Designing a minibinder against a GNAT family acetyltransferase

A phenylalanine on the target's first strand presented its ring to both a strand and a helix of the starting binder. The target was a GNAT family acetyltransferase from Eubacteriales, possibly a single domain of it, and the binder had 63 residues.

Target sequence: MFFIKKMDETTAVKISTWKYEEPYSIYSMDGSVECIDEFMSGDYYSVIDEEGKIIGFYCFGKAAQVPAGNQHLVYKDNGYIDLGLGMRPDLCGKGMGEKFLSSGIQFAKAMYSTDKIRLTVADFNKRAIRLYEKSGFKRKLSFDRAKGTTVSKFHLMILE

Starting binder: MKTKKVIRSIANENGDEIVAFLELENGILTEKMRKQIKEILESRGFSSEDFEEFIKRVKKVIK

Structure prediction before any mutation:
Amino acid sequence: MFFIKKMDETTAVKISTWKYEEPYSIYSMDGSVECIDEFMSGDYYSVIDEEGKIIGFYCFGKAAQVPAGNQHLVYKDNGYIDLGLGMRPDLCGKGMGEKFLSSGIQFAKAMYSTDKIRLTVADFNKRAIRLYEKSGFKRKLSFDRAKGTTVSKFHLMILE
Amino acid sequence: MKTKKVIRSIANENGDEIVAFLELENGILTEKMRKQIKEILESRGFSSEDFEEFIKRVKKVIK
């Protein structure tokens, strides 16, 4: 069972310290006030299990978008809700992804009264891409993000 | 064996809301699950009345 509620500050503080191992270290958070403020922005939801343990979070709308995509107008279709999700680091790769994604999809459909869900995923994250495709997401386009000397490719995927 | 996925919300008097995602084997809400739901809701400031209303909402979508 998963229980989903609006992000509170206590949970945001805990999540803001999460560190991921390579190659996922780019998702690690720094515990900053800015990080906590993002989680408290109103677009984030915490997920706990039946023991009260934090499983992860969902986010929606602009919080789930990659800003570089806006320069390519990839988010102009307002018929979709953008879904972002993150699992607790030690739960990653342990077979929980399908349930966590299914829970997030059903939550998005219920809260936003839509069957049309969009997500953005980094190309290096092949494990997540396979999970999303298995769940019925289809790749629609890709775009690049330049950050310093690093260029990262992202896929925009849709479920309908 | 069939697993039914159920999502239902409940709000308390303070305007707090919890949404539960349940995976019900053969569409059955077990006594163990009911107890676990009650414990989570009570720990988060929901009343016994809130719990009973939540269970009613879950049972409506099982049928």

That phenylalanine was Phe3. The binder's second strand paired with the target's backbone on either side of it and, along with the binder's first strand, reached the target helix spanning Lys99 to Met111. Every structure and effect on binding here was computed, and none has been tested by experiment. A script chose the replacements, always in the binder; the residues they touched were always the target's.

1. The first round combined K5I and I40M. On the binder's first strand, Lys5 had hydrogen-bonded to Ser102; on its first helix, Ile40 had rested against Phe3, Ile48 and Glu50. The variant came out behind in the prediction. Ile5 only grazed the target and Met40 lost Ile48, so either loss could have mattered.

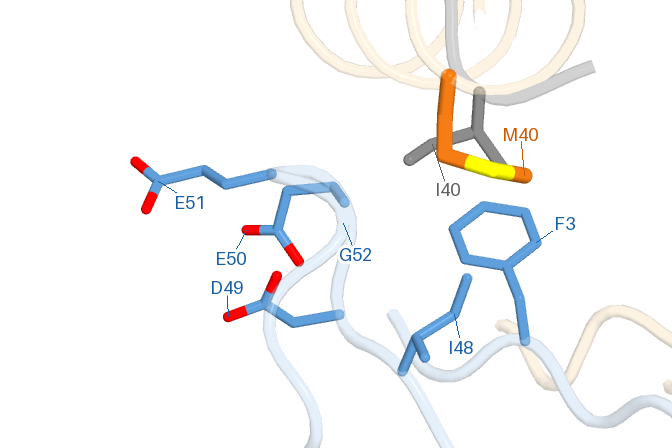
I40M, with the old side chain in gray, the new in orange, and target residues including Phe3, Ile48 and Glu50 in blue. In every panel, a dashed line is a polar contact in that particular model; a bond that most other predictions lack is treated as absent in the text.

2. Next came F21Y and S48L. Phe21, on the second strand, had paired with Phe2's backbone and touched Phe2, Lys99, Ser102, Ser103 and Gln106; Ser48, on the second helix, had no steady contact. The prediction put this pair ahead, making it the running best. Tyr21 gave up Lys99 but added a hydrogen bond to Ser102, while Leu48 stayed clear. A ring with a hydroxyl plausibly suited this partly polar surface.

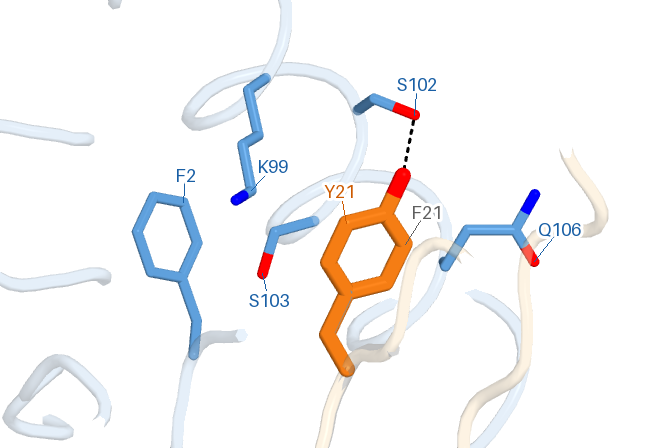
F21Y beside the target's Phe2, Ser102, Ser103 and Gln106.

3. E23D and I40Q altered second-strand Glu23, which lay against Lys99, and Ile40 beside Phe3. This design fell far behind in the prediction. The shorter Asp23 lost Lys99. Gln40 hydrogen-bonded to Glu50's backbone but left Ile48, and its amide was probably a poor neighbor for Phe3.

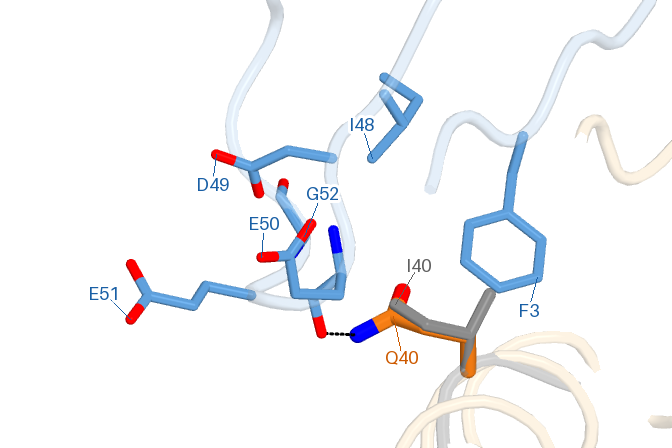
I40Q with the target's Phe3, Ile48 and Glu50.

4. E17H and L22V both lay on the second strand, where Glu17 had brushed Ile4, Lys5 and Met111, and Leu22 had touched Met1. The variant came out far behind in the prediction. It could not be placed reliably on the target, so no contacts were available to explain why.

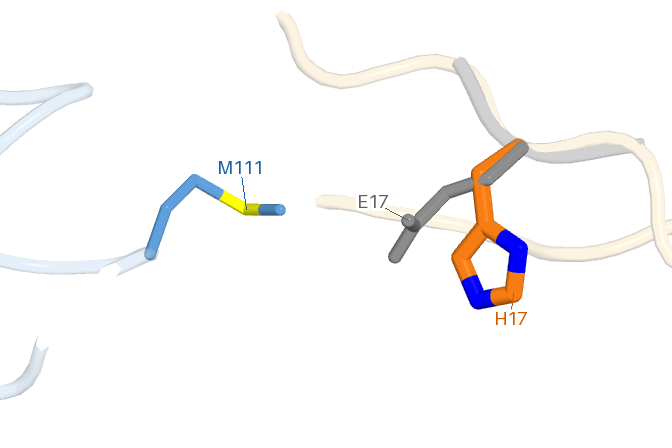
E17H, overlaid on the earlier design's pose, near the target's Met111.

5. V19M arrived with R44Y. Second-strand Val19 had paired with Ile4's backbone and touched Phe107; Arg44, on the first helix, sat near the like-charged Lys5 of the target. The prediction came out about level, and the running best stayed. Met19 added Ala110 and Tyr44 met Lys5 and Ile48, but the binder's Ile40 lost Ile48, perhaps offsetting the gains.

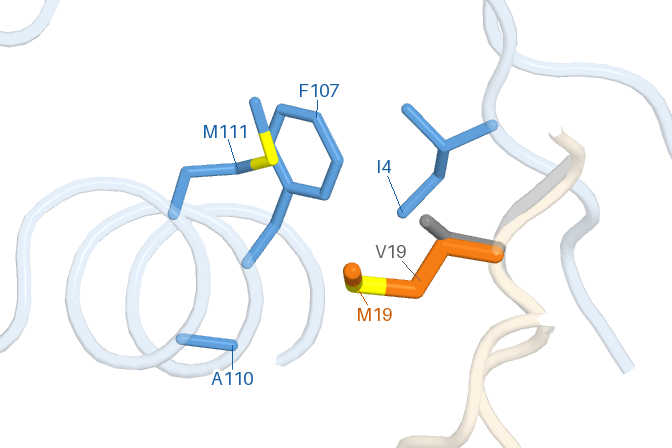
V19M among the target's Ile4, Phe107, Ala110 and Met111.

6. Q36Y and I40L changed the first helix, where Gln36 had touched Met1 and Glu50, and Ile40 had covered Phe3, Ile48 and Glu50. The prediction left this design far behind. No dependable binding position emerged; crowding near Glu50 was only a guess at the cause.

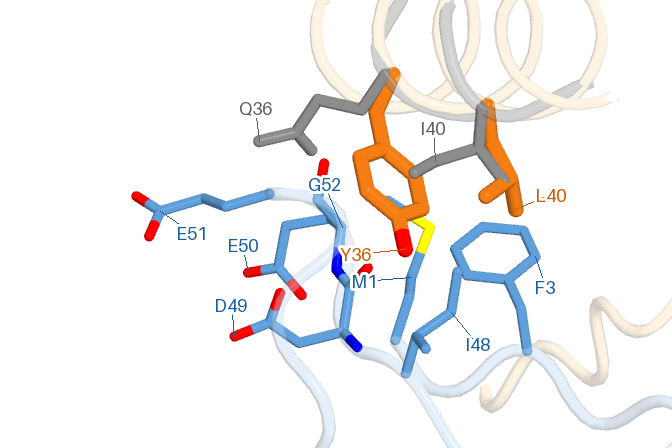
Q36Y and I40L, overlaid on the earlier design's pose, near the target's Met1, Phe3 and Glu50.

7. Y21H and L22F replaced the tyrosine spanning Phe2 and the target helix, and the leucine against Met1. Together they landed far behind in the prediction. Phe22 kept Met1. His21 hydrogen-bonded to Ser103 but lost Ser102 and its side-chain contact with Phe2, and the binder's Glu23 left Lys99. The smaller ring seemed to underfill the site.

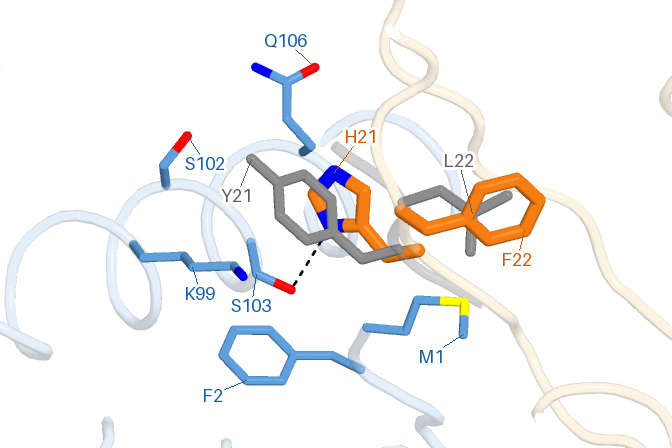
Y21H and L22F with the target's Met1, Phe2, Ser102 and Ser103.

8. This round paired I7F with Y21H. First-strand Ile7 had touched Gln106 and Phe107, near Tyr21's patch around Ser102. The result was far behind in the prediction. Phe7 added Ala110, but His21's side chain held only Ser103. Histidine, shared with the previous round, was the likelier culprit.

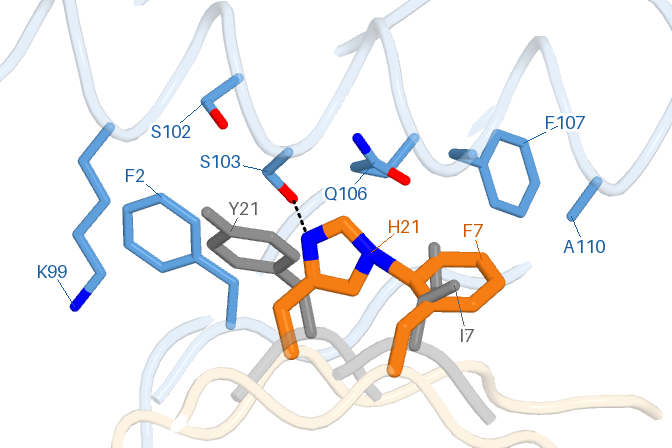
Y21H and I7F facing the target's Ser103, Gln106, Phe107 and Ala110.

9. I40V and R44N shortened the isoleucine against Phe3, Ile48 and Glu50, and the arginine near the target's Lys5. The pair came out ahead in the prediction and became the running best. Val40 kept Phe3 and Glu50 without Ile48, so that contact was apparently dispensable. Neutral Asn44 hydrogen-bonded to Lys5, turning a likely repulsion into an attraction.

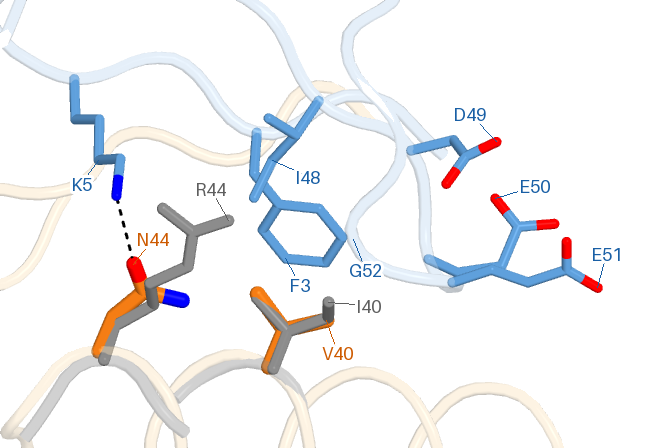
I40V and R44N near the target's Phe3, Lys5 and Glu50.

10. K5T, Y21I and E23Y came together. The binder's Lys5 and Tyr21 had both hydrogen-bonded to Ser102, and Glu23 had touched Lys99. In the prediction, the trio finished behind. Tyr23 kept Lys99, but Thr5 made no steady contact, Ile21's side chain reached only Ile4 and Ser103, and the binder's Ile7 lost Phe107. A looser hold on the target helix probably contributed.

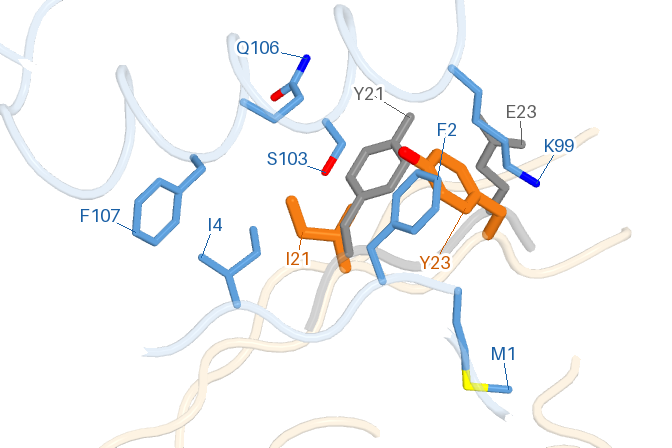
Y21I and E23Y with the target's Ile4, Lys99 and Ser103.

11. Then came V19F, A20I and V61A. Val19 had touched Phe107, its neighbor Ala20 had touched Phe3, and second-helix Val61 had no steady contact. This design moved ahead in the prediction, taking over as the running best. Phe19 added Met111, Ile20 stayed on Phe3, and Ala61 remained clear. Fuller hydrophobic packing likely outweighed the loss of the bond from the binder's Tyr21 to Ser102.

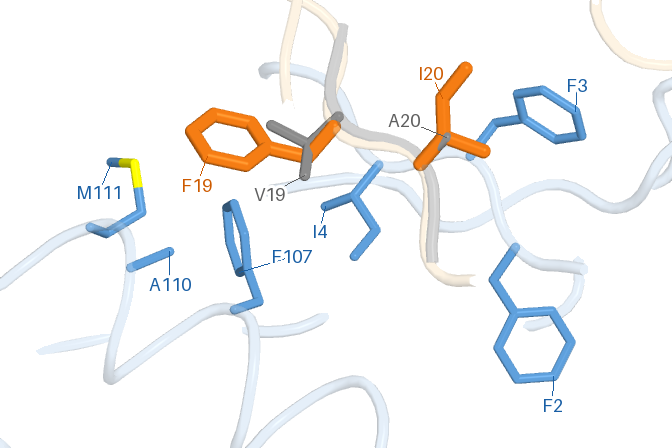
V19F and A20I against the target's Phe3, Phe107 and Met111.

12. Q36H and V40M replaced helix residues that had touched Glu50, along with Met1 and Phe3 respectively. The prediction placed the variant behind. His36 kept both partners, but Met40 lost Glu50, and the binder's Ile37 slipped off Phe3. The longer methionine may have unsettled the helix's fit.

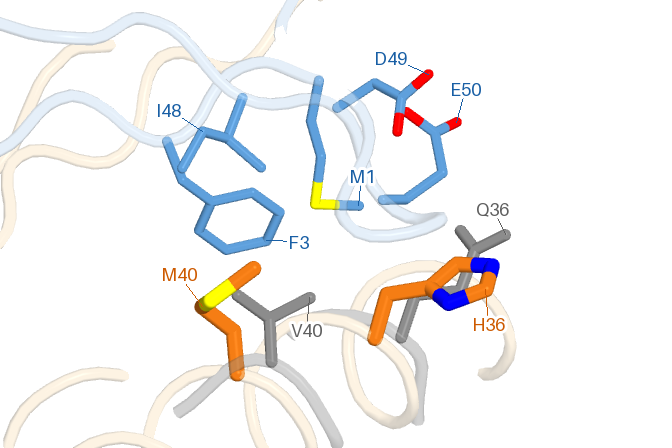
V40M and Q36H near the target's Met1, Phe3 and Glu50.

13. I18Y and F19I changed second-strand Ile18, against Phe3, and Phe19, against Phe107 and Met111. They came out far behind in the prediction. Tyr18 added the target's Lys5, while the binder's Asn44 lost its bond to that lysine, perhaps displaced by the ring. Ile19 fell short of Met111, and the binder's Ile37 left Phe3.

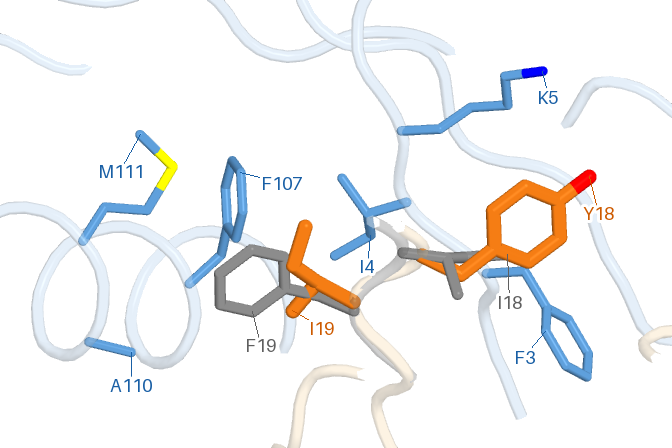
F19I and I18Y with the target's Phe3, Lys5, Phe107 and Met111.

14. Y21V joined Q36L and I37L. Tyr21 had spanned Phe2 and the target helix; Gln36 had touched Met1 and Glu50, and neighboring Ile37, Met1 and Phe3. The combination trailed far behind in the prediction. Leu36 kept its partners, Leu37 lost Met1, and Val21's side chain reached only Ser103. The binder's Lys5 gained Gln106, apparently too little to make up for the missing ring.

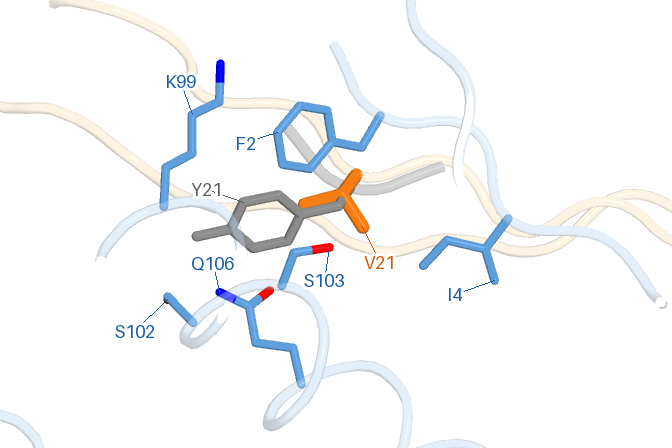
Y21V facing the target's Phe2, Ser102, Ser103 and Gln106.

15. E17R, I20V and Y21K altered Glu17, which grazed Ile4 and Lys5, Ile20 on Phe3, and Tyr21 across Phe2 and the target helix. The prediction set this variant far behind. Arg17 and Val20 kept similar contacts, and the binder's Leu41 gained Phe3. Lys21's side chain lost Phe2 and Ser102, however, and the binder's Glu23 left Lys99. A slender, charged chain seemed a poor substitute for the ring.

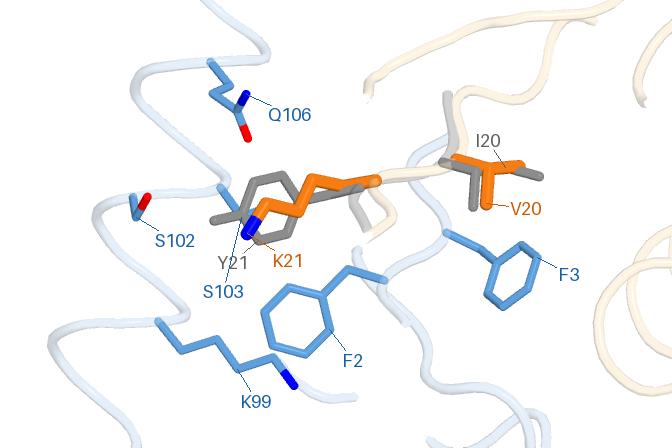
Y21K and I20V with the target's Phe2, Phe3, Ser103 and Gln106.

16. E23V and I37R replaced the glutamate against Lys99 and the isoleucine between Met1 and Phe3. This pair ended far behind in the prediction. Val23 lost Lys99, and Arg37 kept its partners but brought charge among hydrophobic groups; either could have hurt. In the binder, Met33 and Gln36 left Met1, while Ile18 gained Lys5, Ile20 gained Met1, and Tyr21 regained its bond to Ser102.

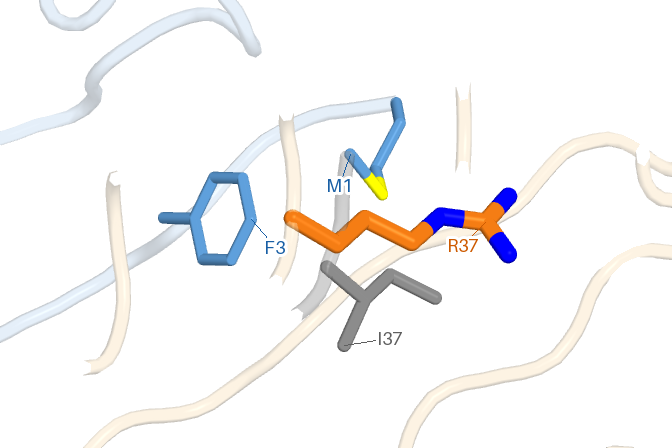
I37R beside the target's Met1 and Phe3.

17. I18F, F19W and N44S changed Ile18 on Phe3, Phe19 on Phe107 and Met111, and Asn44, bonded to the target's Lys5. The variant came out behind in the prediction. Phe18 added Lys5 and Trp19 added Ala110, but Ser44 made no steady contact and the binder's Ile37 lost Phe3. The extra bulk apparently did not repay those losses.

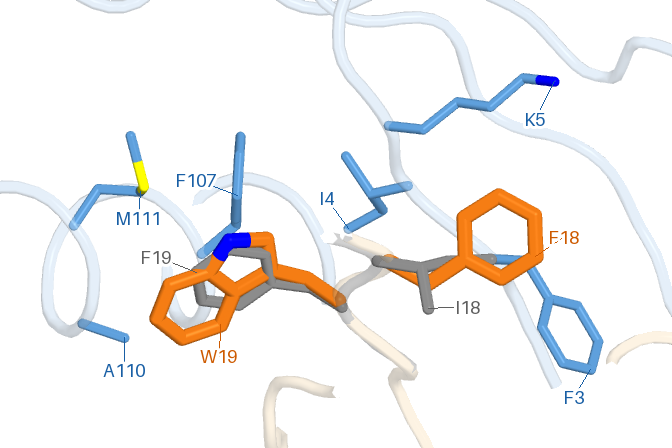
F19W and I18F among the target's Phe3, Lys5, Phe107 and Ala110.

The overall best was the design from round 11, carrying V19F, A20I, F21Y, I40V, R44N, S48L and V61A. It came out far ahead of the start in the prediction, with a confidently modeled interface.

Final binder: MKTKKVIRSIANENGDEIFIYLELENGILTEKMRKQIKEVLESNGFSLEDFEEFIKRVKKAIK

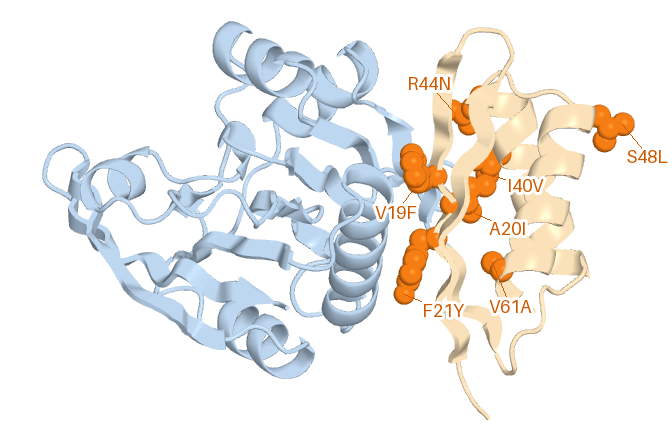
The final complex, with the target pale blue, the binder pale orange, and side chains differing from the start as orange spheres.

Since replacements always came in groups, individual preferences remained inferences. The predictions favored a binder whose positions 19 and 21 paired with the backbone of the target's Ile4 and Phe2 and carried aromatic rings: phenylalanine at 19 for Phe107 and Met111, and tyrosine at 21 for Phe2, Ser102, Ser103 and Gln106. Around the target's Phe3, they favored branched hydrophobic side chains, with isoleucine at 18, 20 and 37 and valine at 40. Neutral asparagine at 44 suited the target's Lys5. The binder's Lys5, Ile7 and Glu23 held the target helix, while its Leu22, Met33 and Gln36 covered Met1.

The changes to avoid, by these predictions, were giving up the six-membered ring at 21, putting rings at 18, placing longer side chains at 40, shortening Glu23, and putting positive charge at 37 or 44.